Shaping a nanobody against a phage tail assembly protein

The surface this nanobody covered on its target, a phage tail assembly protein, combined a strand near the start of the chain with one face of a helix near its end. The strand offered backbone groups for hydrogen bonding, while the helix mixed hydrophobic side chains with acidic ones. All structures and outcomes here were predicted by a model, not measured, and real binding may differ.

Target sequence: MTERTTETEITFMHPFHLKSLSEPLEAGTYRLVVDEELIEGLSFTAYRRVATHLELPAISVAMTRRQFLQVSSAEIDEALVRDAANMDAGAQ

Starting nanobody: EVQLVESGGGLVKPGGSLRLSCAASGFTDSINLMFWFRQAPGKEREFVSAISRGGTTLYADSVKGRFTISRDNAKNSLYLQMNSLRAEDTAVYYCVTRAQGVLGVDFYWGQGTLVTVSS

Backbone model:
């Protein structure tokens, strides 16, 4: 298989910013869609990421139309780290 | 059973260094974020540093340039190298993990390790 797509869930506990958007996104759980392709020429099976998209809005928000915002892994990691850094004593 | 065990705390003089370690066990997978938090006597817990599975780091302004966070994903171990320590770094330091659950997150805290910076 030369291509694969995986879907995972990612939770933000607070409103968060992505550099491509001027407005913050609401807290919630979002679907993250990762496209990968097979790296050819290796002695073992390995994949590289080709694209990552964040599905909008959050999973819990009912809508007839959903958008897919292209993001980088680093951007998502930075947003997650900042989200978690704002947790209080009651977040547990 | 999920467990986080911190070690490496102790008494150190100002300007000194310490290296904290945290061993995480009992997790099946998906430890995406690991953190150091600290709590000084009479103060609220404060964020110190975080690192993602992919190596993205964040530091509180008060520790930038002095502290370095790292992790070993194969061992689920977390480290904090603390240099140029100051009296205000005195606190109990906590290892914290955030795991992605179904439509939510789970946070796990260690018991803490005491760092005392004093002459």
């Amino acid at each position: 298989m030369t291509e694969r797509t995986t879907e995972t869930e990612i939770t933000f506990m607070h409103p968060f910013h992505l550099k491509s958007l001027s407005e913050p996104l609401e807290a919630g759980t979002y679907r993250l869609v990762v496209d990968e392709e097979l790296i050819e020429g290796l002695s073992f099976t390995a994949y590289r990421r080709v694209a990552t998209h964040l599905e909008l809005p959050a999973i819990s928000v009912a809508m007839t139309r959903r958008q897919f915002l292209q993001v980088s892994s680093a951007e998502i990691d930075e947003a997650l780290v900042r989200d978690a850094a704002n947790m209080d004593a009651g977040a547990q | 059973e999920v467990q986080l065990v911190e070690s490496g705390g102790g008494l150190v003089k100002p300007g000194g260094s310490l290296r904290l370690s945290c061993a995480a066990s009992g997790f099946t997978d998906s430890i995406n974020l690991m953190f150091w938090f600290r709590q000084a006597p009479g103060k609220e817990r404060e964020f110190v540093s975080a690192i993602s599975r992919g190596g993205t780091t964040l530091y509180a302004d008060s520790v930038k340039g002095r502290f370095t966070i790292s992790r070993d994903n194969a061992k689920n171990s977390l480290y904090l190298q603390m240099n140029s320590l100051r009296a205000e770094d005195t606190a109990v330091y906590y290892c914290v993990t955030r795991a992605q659950g179904v439509l939510g997150v789970d946070f796990y805290w260690g018991q803490g390790t005491l760092v005392t910076v004093s002459s």

Residues are numbered sequentially along each chain, not by an antibody scheme. The nanobody's first two binding loops, CDR1 and CDR2, lay along the helix between target residues D77 and A84. Its third loop, CDR3, reached the strand around target T11, and its framework covered the end of the helix and the tail beyond. Each step made one mutation in the running best, initially the starting design.

The first step changed Q to R at position 100, in CDR3, and predicted binding was reduced. The glutamine had rested against target E9 and I10 and hydrogen-bonded to both the backbone and side chain of T11. The arginine variant could not be placed reliably. Despite the acidic neighbour, a longer, charged side chain probably could not reproduce the amide's fit to the strand.

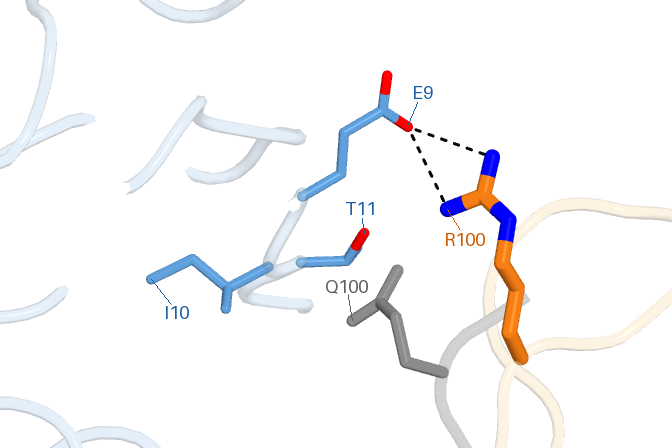
Q to R at position 100, with the old side chain in gray, the new one in orange and target E9, I10 and T11 in blue. The close-ups each come from a single predicted structure, whose polar contacts are dashed; the description keeps to bonds found in a majority of the models.

Changing S to R at position 52, in CDR2, also reduced predicted binding. The serine had sat against target D77 and formed a hydrogen bond with it, whereas the variant gave no dependable model of the complex. Arginine can pair with aspartate, but it was likely too large for such close quarters.

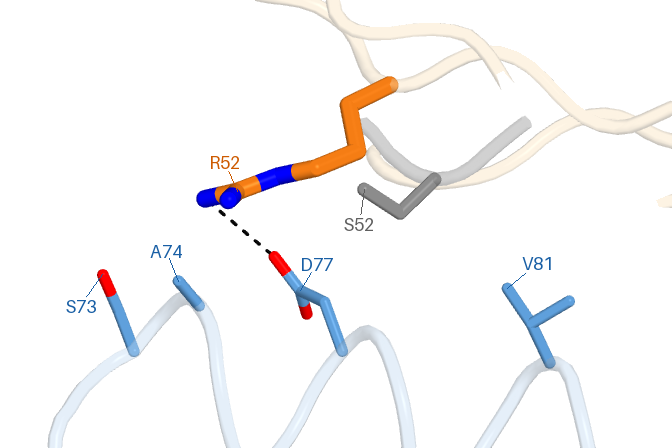
S to R at position 52, beside target S73, A74, D77 and V81.

With L to K at position 58, further along CDR2, predicted binding was again reduced. Leucine had made a hydrophobic contact with target V81. The lysine variant's placement was uncertain, though putting a charge against a valine was a plausible cost.

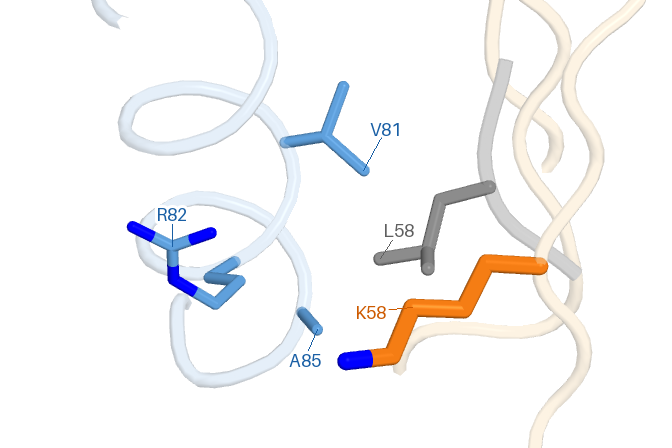
L to K at position 58, with target V81, R82 and A85.

Next came R to K at position 98, in CDR3, which reduced predicted binding. The arginine had linked both parts of the site, with a hydrogen bond to the backbone of target T11 and a salt bridge to target D83. Lysine kept the charge but yielded no trustworthy arrangement, suggesting that arginine's broad, branched tip was needed to span strand and helix.

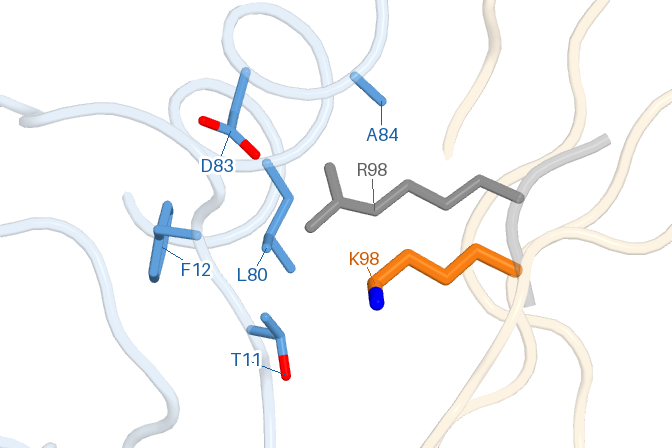
R to K at position 98, among target T11, F12, L80, D83 and A84.

The mutation of L to F at position 103, also in CDR3, left predicted binding essentially unchanged. Neither side chain kept a consistent contact with the target, so the ring apparently had little to add. The starting design remained the running best.

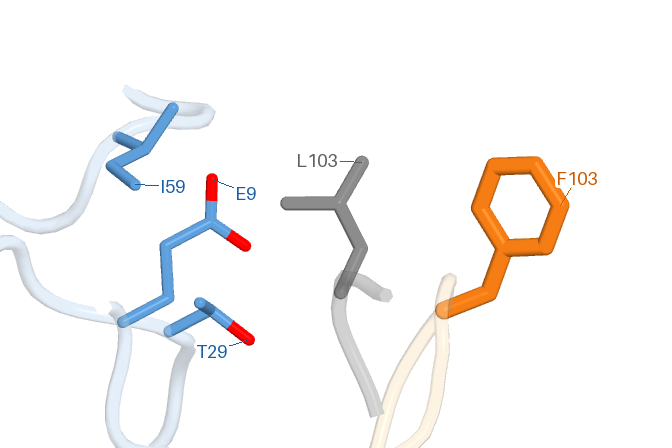
L to F at position 103, with target E9, T29 and I59.

In CDR1, L to V at position 33 greatly improved predicted binding. Leucine had leaned on target L80 alone, while valine met L80, V81 and A84, and the nanobody's Q100 gained close contact with target T11. The shorter side chain probably let the loop settle closer onto the hydrophobic face of the helix. This variant became the running best.

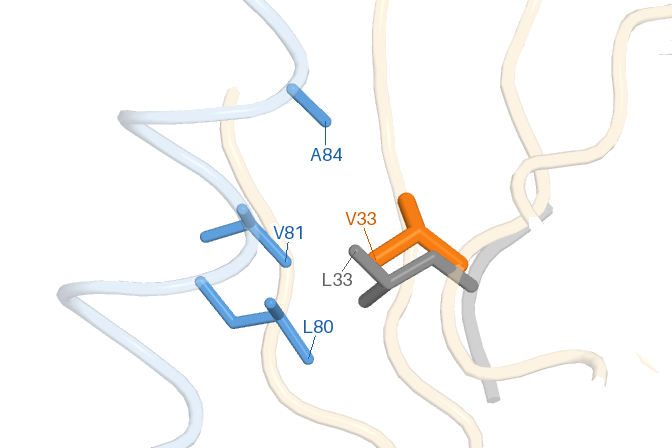
L to V at position 33, facing target L80, V81 and A84.

Next door, N to D at position 32 reduced predicted binding. Both residues lay against target L80, but the nanobody's Q100 lost its new packing against target T11. Since the two side chains are nearly the same shape, the likely problem was a negative charge beside a leucine on an already acidic helix.

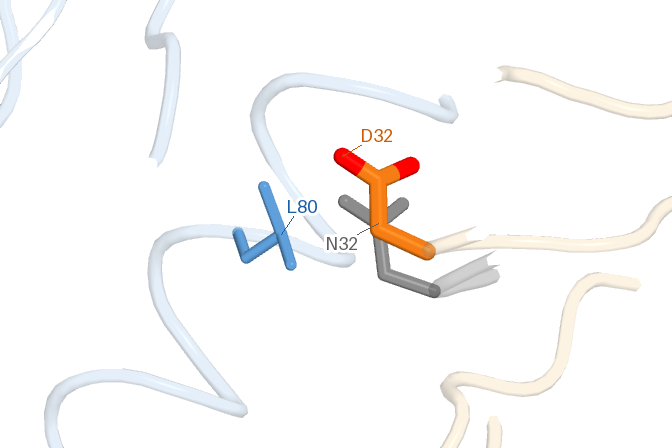
N to D at position 32, next to target L80.

Trying N to S at position 32 reduced predicted binding as well. Serine only grazed target L80, and the same Q100 packing disappeared. Together, these steps suggested that the position needed asparagine's reach without a negative charge.

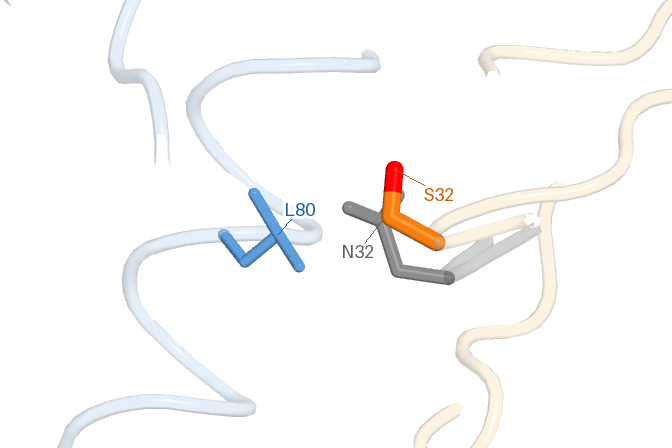
N to S at position 32, with target L80.

Back in CDR2, L to Q at position 58 reduced predicted binding. In the running best, the leucine touched target V81 and R82, and glutamine kept only V81. As with lysine, a polar end seemed a poor substitute for a fully hydrophobic side chain.

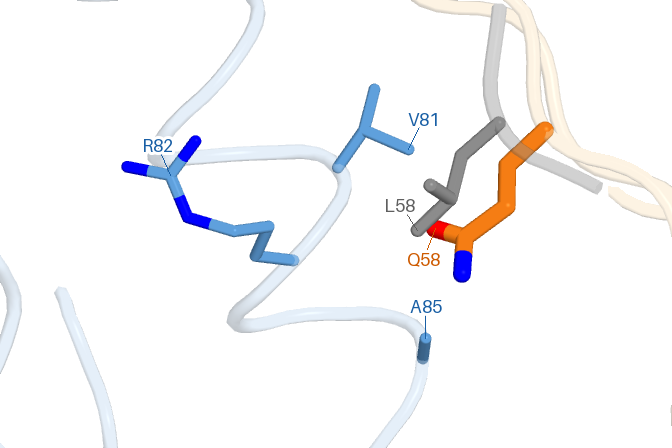
L to Q at position 58, beside target V81, R82 and A85.

After V to I at position 105, in CDR3, predicted binding was reduced. Isoleucine met target T11 and M13 just as valine had, but the nanobody's Q100 no longer rested against target E9 or T11. The extra carbon may have nudged the loop out of its close fit with the strand.

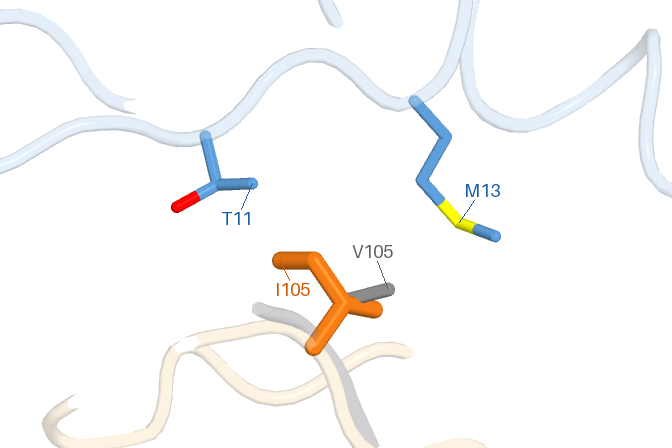
V to I at position 105, with target T11 and M13.

The following step, Q to W at position 100, sharply reduced predicted binding. Glutamine had lain along target E9, I10 and T11 while hydrogen-bonding to T11, and the tryptophan variant could not be positioned with confidence. Like arginine, the bulky ring presumably could not match the amide's size and bonding geometry.

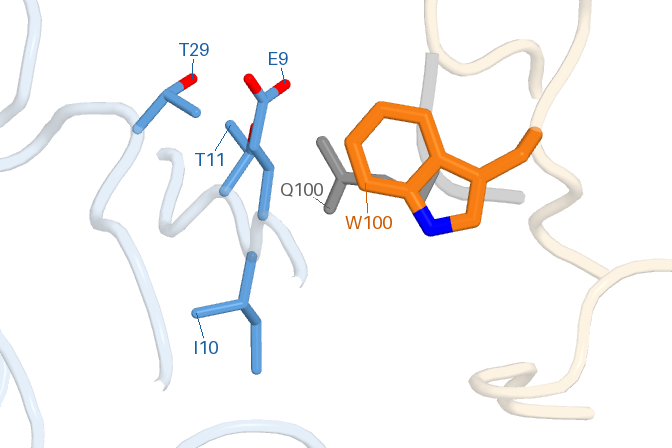
Q to W at position 100, with the variant laid onto the earlier design's pose near target E9, I10, T11 and T29.

Changing G to A at position 104, in the same loop, reduced predicted binding. Either residue only brushed target T11 and T29, and the backbone of nanobody L103 even gained a hydrogen bond to target T29. The contacts did not explain this result.

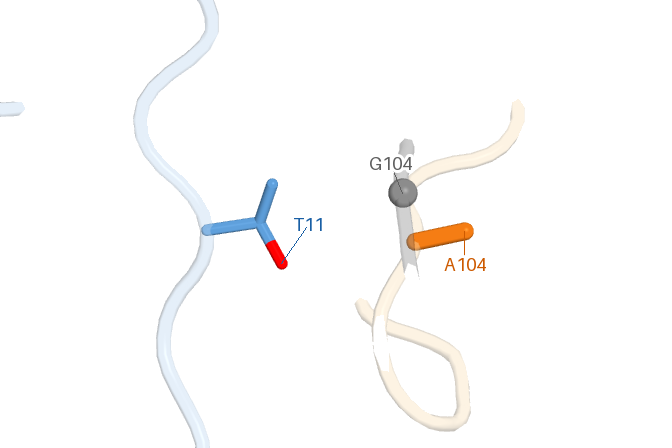
G to A at position 104, near target T11.

With T to V at position 56, in CDR2, predicted binding improved. Valine sat against target D77 and E78 as threonine had, and the backbone of nanobody G54 gained a hydrogen bond to D77. Trading a hydroxyl for a methyl kept the branched shape and may have seated the loop better on the helix. V56 joined V33 in the running best.

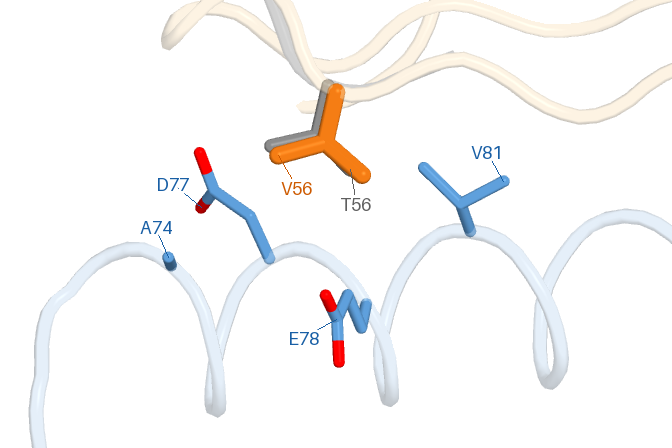
T to V at position 56, with target A74, D77, E78 and V81.

Then F to V at position 35, in CDR1, improved predicted binding further. Phenylalanine had pressed against target A84 and M87, whereas valine hardly reached A84. Less contact would not by itself explain a gain, but the ring may have been crowding the end of the helix. This mutation was carried forward too.

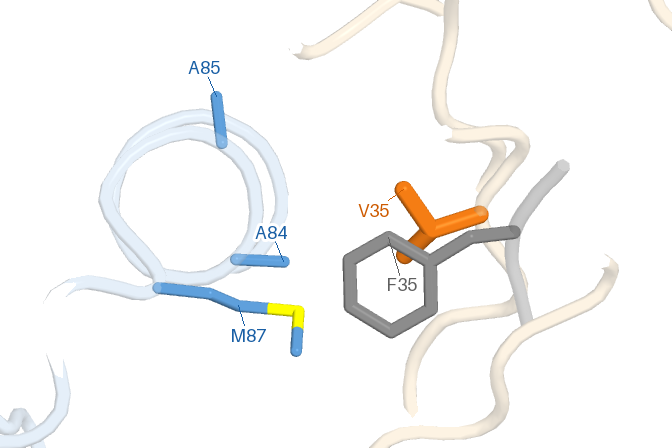
F to V at position 35, facing target A84, A85 and M87.

Going on from V to S at position 35 left predicted binding about unchanged. Serine likewise only skimmed target A84. Nanobody L103 lost a contact with target T29, and nanobody G104 a backbone hydrogen bond to target T11, at no evident cost. Small size seemed to matter more here than polarity, and the running best kept V35.

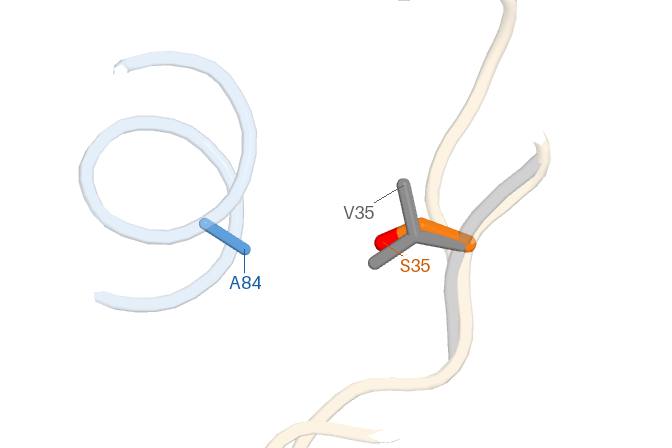
V to S at position 35, beside target A84.

For I to M at position 51, in CDR2, predicted binding was also effectively unchanged. Both residues made only glancing contact with target V81, consistent with a minor role at the interface. Isoleucine stayed.

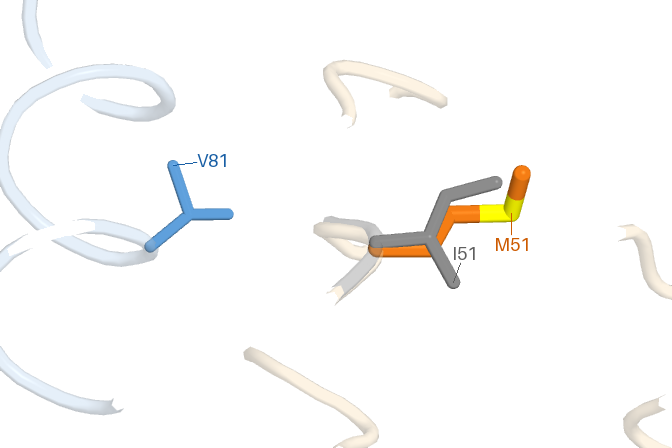
I to M at position 51, near target V81.

Changing V to L at position 33 restored the starting residue and reduced predicted binding. Leucine kept contact with target L80 and V81 but not A84, and the nanobody's R98 lost its contact with A84 as well. This supported the idea that the longer side chain held the nanobody away from the helix.

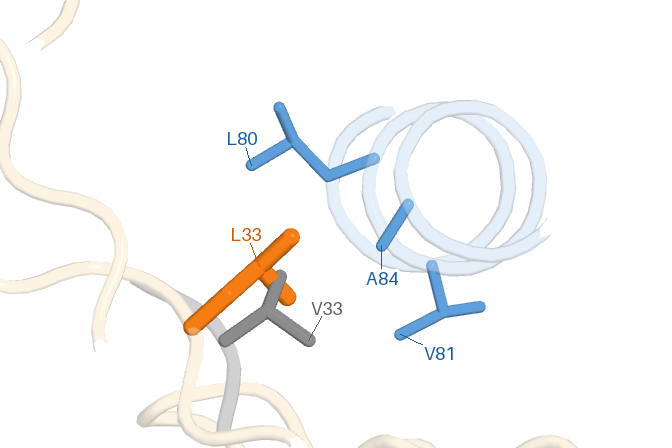
V to L at position 33, with target L80, V81 and A84.

The best design overall therefore carried L to V at position 33, F to V at position 35 and T to V at position 56. Its predicted binding was greatly improved over the start, and its interface was modelled with confidence.

Final nanobody: EVQLVESGGGLVKPGGSLRLSCAASGFTDSINVMVWFRQAPGKEREFVSAISRGGVTLYADSVKGRFTISRDNAKNSLYLQMNSLRAEDTAVYYCVTRAQGVLGVDFYWGQGTLVTVSS

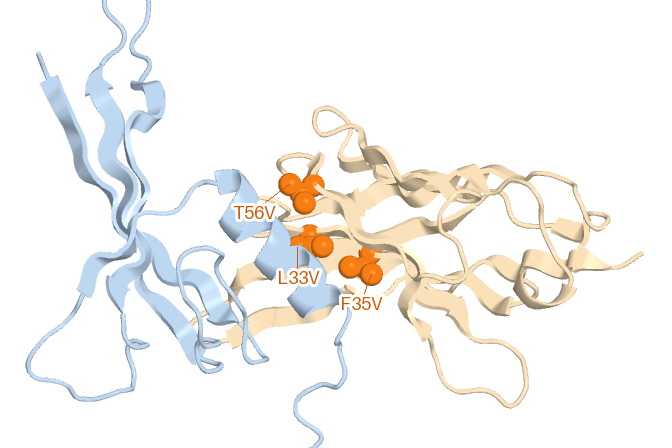
The whole final complex, with the target in pale blue, the nanobody in pale orange and the side chains that differ from the start as orange spheres.

Along the target's helix, the predictions favored compact side chains on the nanobody: valine at 33 against target L80, V81 and A84, valine or serine at 35, and valine at 56 beside target D77 and E78. They also preferred a hydrophobic leucine at 58, a neutral asparagine at 32 and a small hydrogen-bonding serine at 52. Nanobody F37, F47, F107 and W109 covered target A85 and M87, but were never varied.

Along the strand, the predictions favored precise polar contacts, with nanobody Q100 bonding to target T11 and nanobody R98 bridging target T11 and D83. The changes to avoid were replacing either of those residues, even with lysine at 98, adding bulk at 33, 35, 52, 104 or 105, putting a polar end at 58, and making 32 shorter or acidic.